# A helical minibinder on the strands of ribosomal protein bL21

The surface covered by this binder was a stretch of β-strands and neighboring loops on bL21, a protein of the large ribosomal subunit. It presented a patch of nonpolar side chains, with glutamine, lysine and arginine alongside. The binder had three helices and 92 residues.

Target sequence: MFAVIKTGGKQYRVKENDVIFIELLEGKSGEPVFFNEVLMAGKGDDVETGKPDLKKVVEGTIVSQEKGPKLVIQKFRRRKNSKTRTGHRQLITKVRITAIKDA

Starting binder sequence: HGVRNEMRALLRRAQARVKDLVEELKGPAIKPLDLADFFIEALEIIDDTREAVKDAESDEEMREIAREGLEEAREYSENFREEALAKKRAAQ

Predicted structure:
Amino acid sequence: MFAVIKTGGKQYRVKENDVIFIELLEGKSGEPVFFNEVLMAGKGDDVETGKPDLKKVVEGTIVSQEKGPKLVIQKFRRRKNSKTRTGHRQLITKVRITAIKDA
Amino acid sequence: HGVRNEMRALLRRAQARVKDLVEELKGPAIKPLDLADFFIEALEIIDDTREAVKDAESDEEMREIAREGLEEAREYSENFREEALAKKRAAQ
């Protein structure tokens, strides 16, 4: 069983025990989080889409608050075009998905 | 009224079409995770277009941004649809 959630303006495909990295959410490691914008869910061959959202909630636990890595920048060095004076890392939240439940 | 409202309405219809396409293509020949990946990518194109329309400086620029984004979403959707229908035919 999986769900597609929307958080921080982006969509994530998740299932129980997945770990995702999302736009920063306030909270400390170990605190629960709830994602109420569930756009799609699937189980076996069945898929549903929400209108606009499904009546489901995705639960997770904050693992850590991290600074995003710069690994994506390696693809942009193809021409070694502009040297950025400073690399800026965006803050992200590492979340472990614990349940997909009916709301 | 206004071009901005017209572009928002077009983008909402495009989003609805993505959902309708998922409903059209779902079935045992198409992996649900492939539908989810399509859904996510198509909605990202539409959302990116919506954000870019907000920054437009003129009505002409709004229309061009919306046209380009809607065309990109439509092409992505049609490519996925063609692949999915081929898989359905192969599974018969």

All structures and effects on binding here were predicted, not measured, and may be mistaken.

At the start, the binder's second helix lay across target Phe2, Val4, Gln11 and Arg13, while its first helix reached target Met40, Thr49, Gly50 and Pro52. Each variant was made from the best design so far, which we will call the baseline, and compared with it.

## The polar edge

The first variant combined Gln15Arg with Glu44Asn and ranked higher than the start. Binder Gln15, in the first helix, had no steady partner, and the arginine sat near target Lys6, a like charge. In the second helix, Glu44 had grazed target Gln11, and the asparagine grazed both Lys10 and Gln11. These contacts did not explain the gain, and neither replacement could be credited alone. Both entered the baseline.

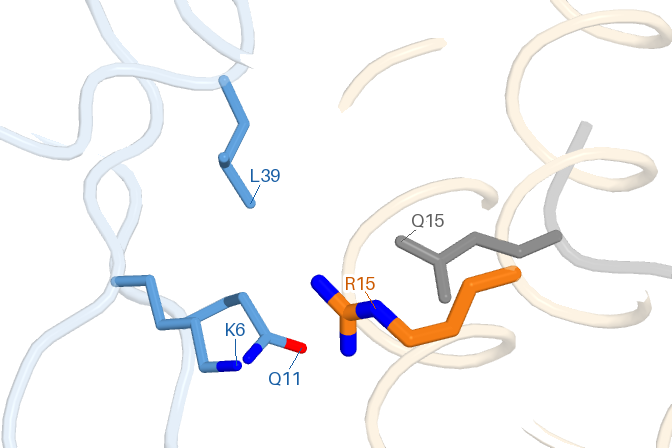
Gln15Arg near target Lys6, Gln11 and Leu39, with the old side chain gray, the new one orange and target residues blue. Throughout, dashed lines are the polar contacts of just the one model drawn; only those that persist from model to model count as bonds in the text.

## The nonpolar patch around target Phe2 and Val4

Leu33Glu with Ala36Leu ranked far lower. In the baseline, both second-helix residues had rested against target Phe2, with Leu33 also reaching target Arg13. The variant could not be placed reliably on the target. Added charge, added bulk or both might have been responsible, and the pair was dropped.

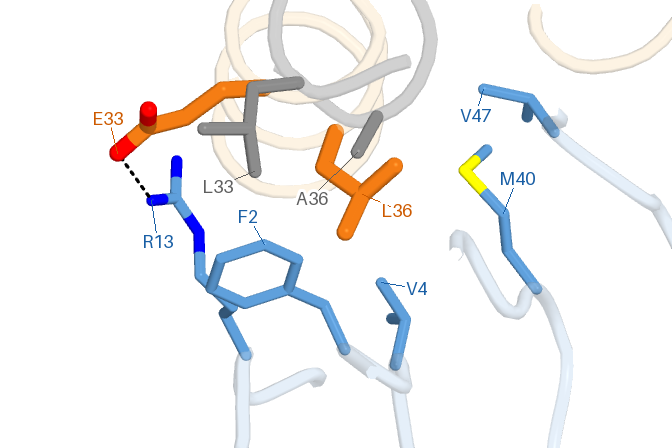
Leu33Glu and Ala36Leu, with target Phe2, Val4, Arg13, Met40 and Val47.

Ala36Trp, on its own, was computed to be strongly unfavorable. Alanine had offered target Phe2 only a methyl group, and with tryptophan no dependable arrangement emerged. The likely reading was that the large ring had no room between helix and strands.

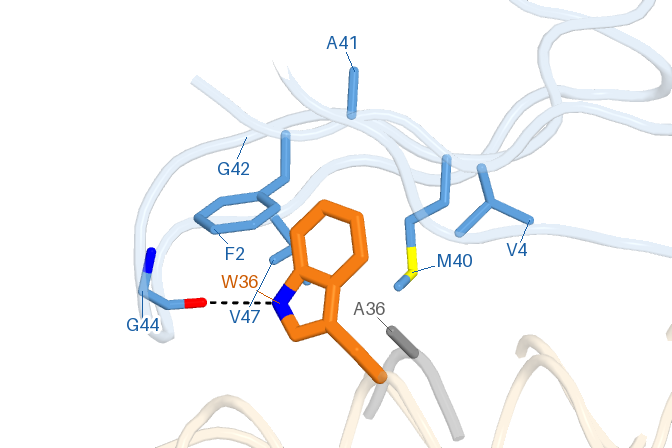
Ala36Trp among target Phe2, Val4, Met40 and Val47.

Phe39Asp together with Arg50Lys ranked far below the baseline. Binder Phe39 had covered target Val4, Leu39 and Met40, while binder Arg50, farther along the second helix, had been near target Lys6. The new complex was too uncertain to read. Putting a carboxylate on a nonpolar patch seemed a likelier cause than exchanging positive residues, though the two were not separated.

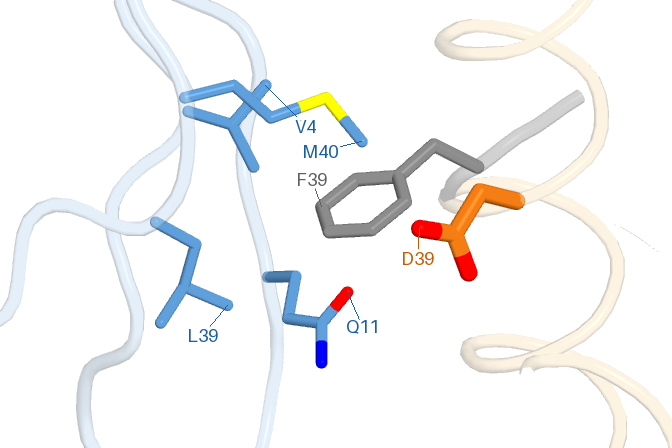
Phe39Asp facing target Val4, Gln11, Leu39 and Met40.

The replacement Ala36Gly ranked much lower. Where alanine had sat against target Phe2, glycine only brushed Phe2 and Met40. Glycine removes the methyl group and tends to destabilize helices, and either effect could have mattered. So both enlarging and shrinking this side chain had been costly, and alanine stayed.

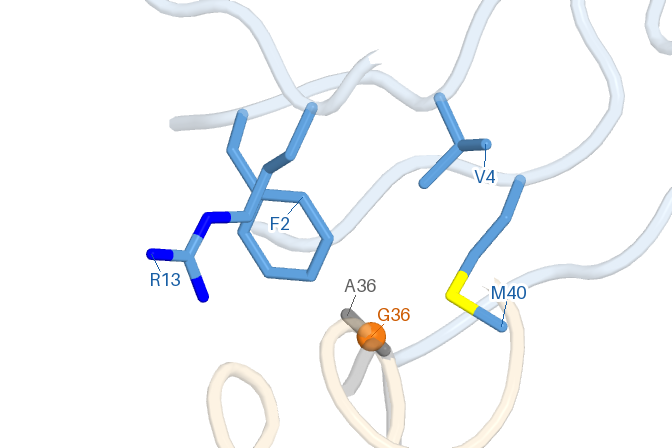
Ala36Gly, with target Phe2, Val4, Arg13 and Met40.

## Behind the binding face

Tyr76Leu and Asn79Glu, made together in the binder's third helix, left the ranking essentially unchanged. Neither position held a steady contact with the target before or after, which probably explained why such different chemistry was tolerated. They were not carried forward.

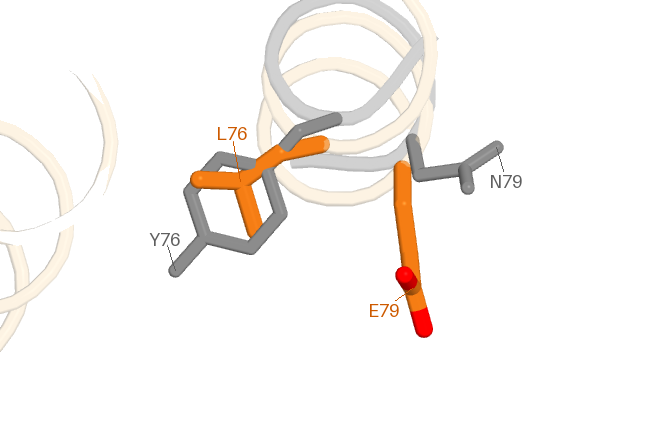
Tyr76Leu and Asn79Glu on the binder, with no target residue near enough to draw.

## Along target Gln11 and Arg13

Ile40Val was computed to be favorable. Valine, shorter by one carbon, met the same target residues from the second helix: Val4, Gln11 and Arg13. Elsewhere, binder Ala36 gained contact with target Arg13, and binder Lys26 with target Val47. Perhaps the smaller side chain let the helix settle more closely while remaining nonpolar. Val40 joined the baseline.

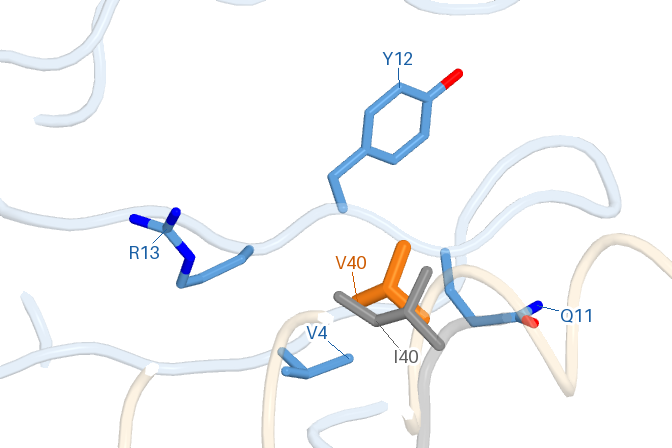
Ile40Val beside target Val4, Gln11, Tyr12 and Arg13.

With Asn44Tyr, the design ranked far lower. In the current baseline, binder Asn44 donated a hydrogen bond to the backbone of target Gln11, whereas tyrosine found no lasting partner. The salt bridge from binder Asp48 to target Lys10 also disappeared, although binder Leu35 gained contact with target Val47. A short amide apparently suited that backbone better than a long aromatic group, and Asn44 was retained.

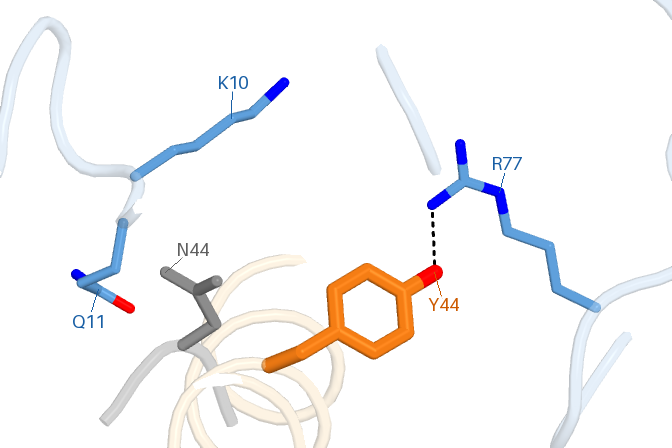
Asn44Tyr near target Lys10, Gln11 and Arg77.

## The flank toward target Phe76

The pairing of Ala52Ile and Ile65Val was computed to be highly unfavorable. Neither original residue, in the second and third helices respectively, had steadily touched the target. Now the binder shifted, bringing its Ile52 and Leu10 against target Phe76, while its Val65 remained out of contact. Binder Val22 lost target Met40, and binder Glu23 lost its hydrogen bond to target Thr49. The new contacts seemed to come at the expense of the original seating, though neither replacement could be blamed alone. The baseline stood.

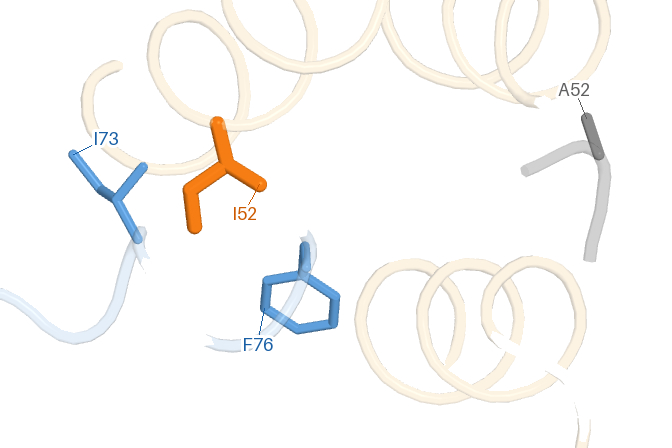
Ala52Ile near target Ile73 and Phe76, with the old binder laid onto the new pose.

## Across the strands, from target Met40 to Gln11

Val22Glu, in the first helix, ranked far beneath the baseline. Valine had lain against target Met40, and glutamate touched both Met40 and Thr49. However, binder Lys26 lost its hydrogen bond to the backbone of target Val47, and binder Ala36 and Phe39 lost target Arg13 and Val4, respectively. A partly buried charge beside methionine plausibly disturbed the wider fit, and valine stayed.

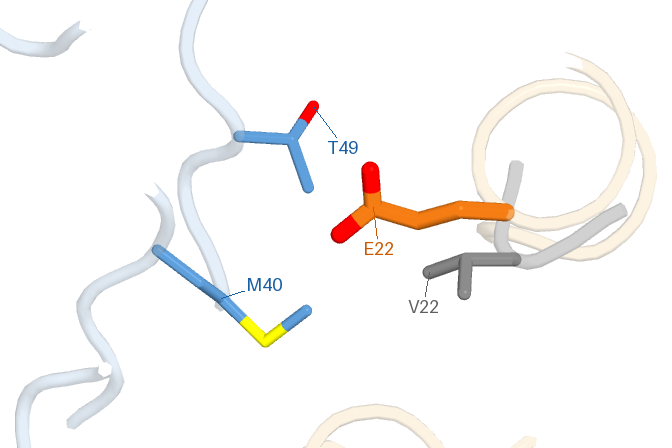
Val22Glu against target Met40 and Thr49.

Combining Pro32Trp with Asp47Leu was computed to be very unfavorable. Binder Pro32, early in the second helix, had nestled among target Phe2, Asp45 and Val47, and binder Asp47 had hydrogen-bonded to target Gln11. The variant gave no trustworthy placement and was set aside. Crowding at one site, loss of a polar partner at the other, or both could have accounted for it.

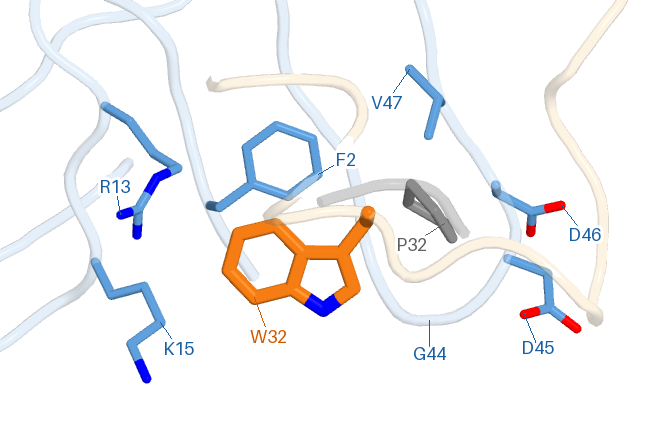
Pro32Trp, with nearby target residues including Phe2, Asp45 and Val47.

Ala36Leu, this time alone, ranked far lower. Alanine had touched target Phe2 and Arg13, and leucine additionally reached Ala3, Val4, Met40 and Val47. Binder Leu35 and Asp37 gained contacts too, but binder Pro32 came away from target Phe2. More contact, then, did not mean a better design. Taken with tryptophan and glycine, this suggested a space suited to a methyl group, and the baseline kept alanine.

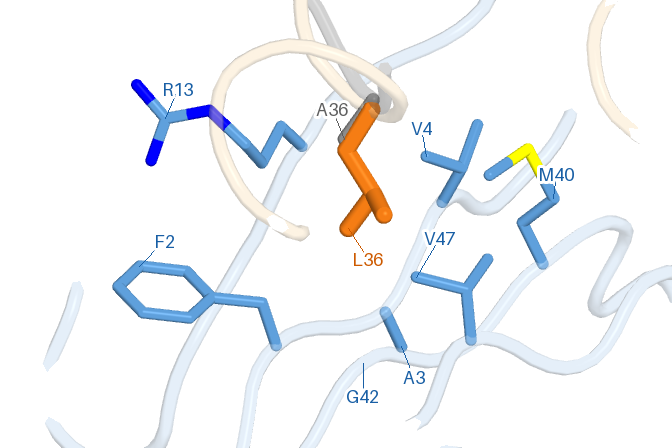
Ala36Leu surrounded by target Phe2, Ala3, Val4, Arg13, Met40 and Val47.

A variant carrying Asn44Asp and Thr49Val ranked much lower. Binder Asn44 had bonded to the backbone of target Gln11, whereas binder Thr49, in the same helix, had no steady target partner. No reliable complex was predicted. Aspartate lacks asparagine's hydrogen-bond donor, which offered an explanation consistent with the tyrosine result, but the second replacement might have contributed. Neither was kept.

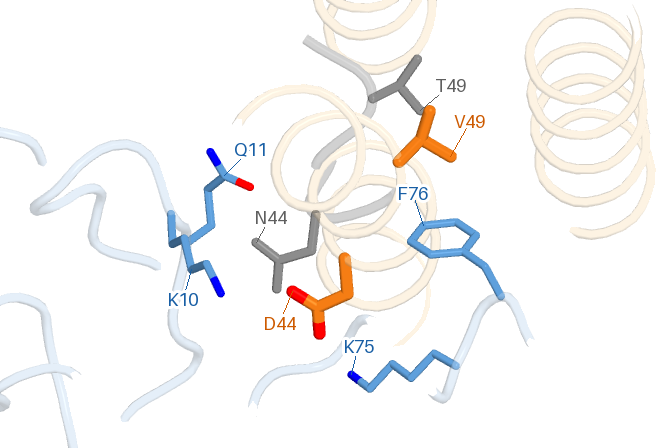
Asn44Asp and Thr49Val, with target Lys10, Gln11, Lys75 and Phe76.

## The loop at target Pro52 and the rim of the patch

Lys19Phe, in the first helix, ranked higher. The baseline's lysine had only skimmed target Gly50 and Pro52. Phenylalanine lay against both and also reached target Leu39, while binder Val22 and Asn44 gained packing with target Thr49 and Gln11, respectively. A flat nonpolar ring probably matched this proline and leucine surface better than a flexible charged chain. Phe19 became part of the baseline.

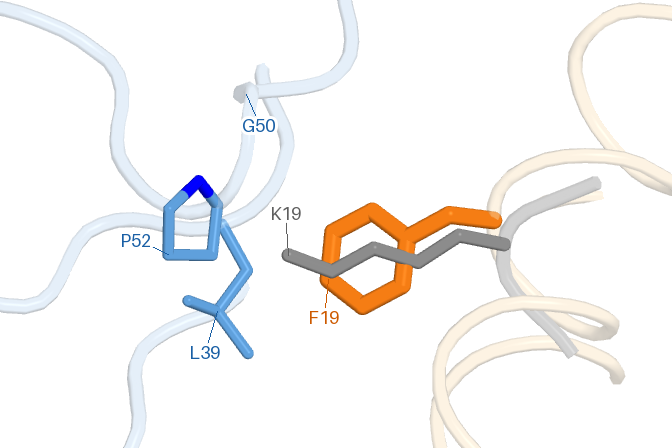
Lys19Phe beside target Leu39, Gly50 and Pro52.

Leu33Ile ranked about level with that new baseline. Isoleucine preserved the contacts with target Phe2 and Arg13, although binder Val22 lost target Thr49. The branching of this side chain appeared to matter little, and leucine remained.

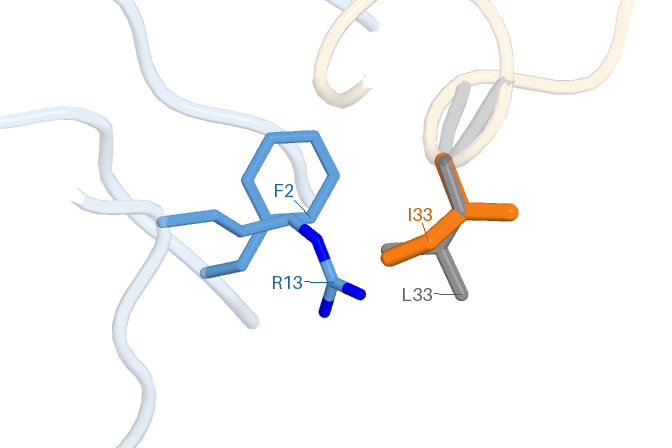
Leu33Ile next to target Phe2 and Arg13.

Glu23Asp with Lys26Met was computed to be roughly neutral. In the first helix, aspartate kept the hydrogen bond to target Thr49 and added a salt bridge to target Lys51. In the following binder loop, methionine still leaned on target Val47 but gave up lysine's bond to its backbone. The gain and loss might have cancelled, or both might have been small. The pair was not adopted.

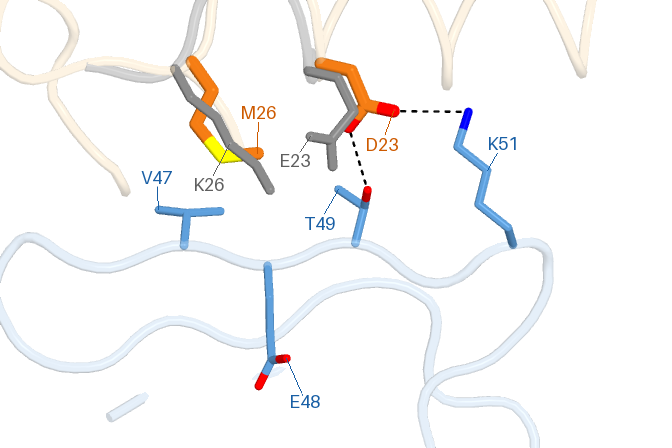
Glu23Asp and Lys26Met along target Val47, Glu48, Thr49 and Lys51.

Leu33Glu by itself made little difference to the ranking. Glutamate lost leucine's contact with target Phe2 but stayed against Arg13, whose opposite charge perhaps compensated, although no salt bridge appeared. Binder Val22 again lost target Thr49. The replacement was not kept, but it pointed to Ala36Leu as the main liability in their earlier pairing, allowing for the different baselines.

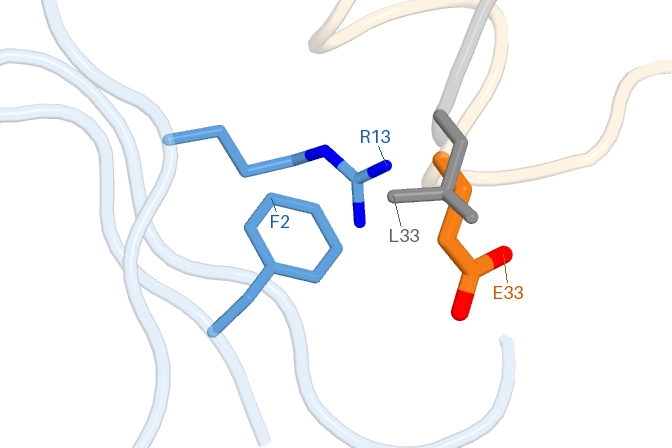
Leu33Glu, with target Phe2 and Arg13.

Leu25Ala ranked about the same as the baseline. Neither side chain at this first-helix position steadily met the target. Binder Leu35 gained target Val47, while binder Phe19 and Val22 lost target Leu39 and Thr49, respectively. These rearrangements apparently had little net effect, and leucine stayed.

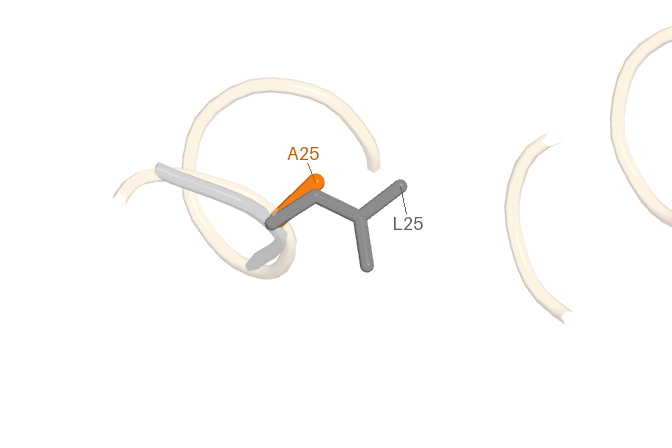
Leu25Ala on the binder, with no target residue close enough to show.

## The whole interface

The best design overall carried Gln15Arg, Lys19Phe, Ile40Val and Glu44Asn. It ranked far higher than the start, and its interface was predicted with confidence.

Final binder sequence: HGVRNEMRALLRRARARVFDLVEELKGPAIKPLDLADFFVEALNIIDDTREAVKDAESDEEMREIAREGLEEAREYSENFREEALAKKRAAQ

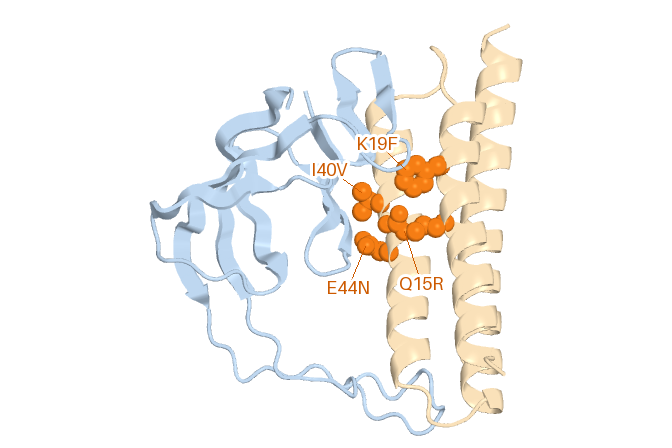
The final complex, with the target pale blue, the binder pale orange and side chains that differ from the start as orange spheres.

So what did this target want from a binder? The predictions favored a closely fitted nonpolar center: alanine at binder position 36 against target Phe2, and valine in preference to isoleucine at 40 over target Val4. Beside these, they favored nonpolar cover for target Leu39 and Met40, supplied by binder Phe39 and Val22, and an aromatic ring at binder position 19 against target Gly50 and Pro52.

At the polar edge, the favored design offered a short amide at binder position 44 to the backbone of target Gln11, with binder Asp37, Asp47 and Asp48 meeting target Arg13, Gln11 and Lys10, respectively. Asp37 and Asp48 were never varied, and the case for keeping binder Pro32, Phe39 and Asp47 rested on paired replacements. Binder positions 23, 25, 26, 33, 76 and 79 tolerated the changes tried.

The predictions argued against glycine or bulky residues at binder position 36, acidic side chains at 22 and probably 39, and tyrosine or probably aspartate at 44. They favored side chains that fitted the available space and left the neighboring contacts in place.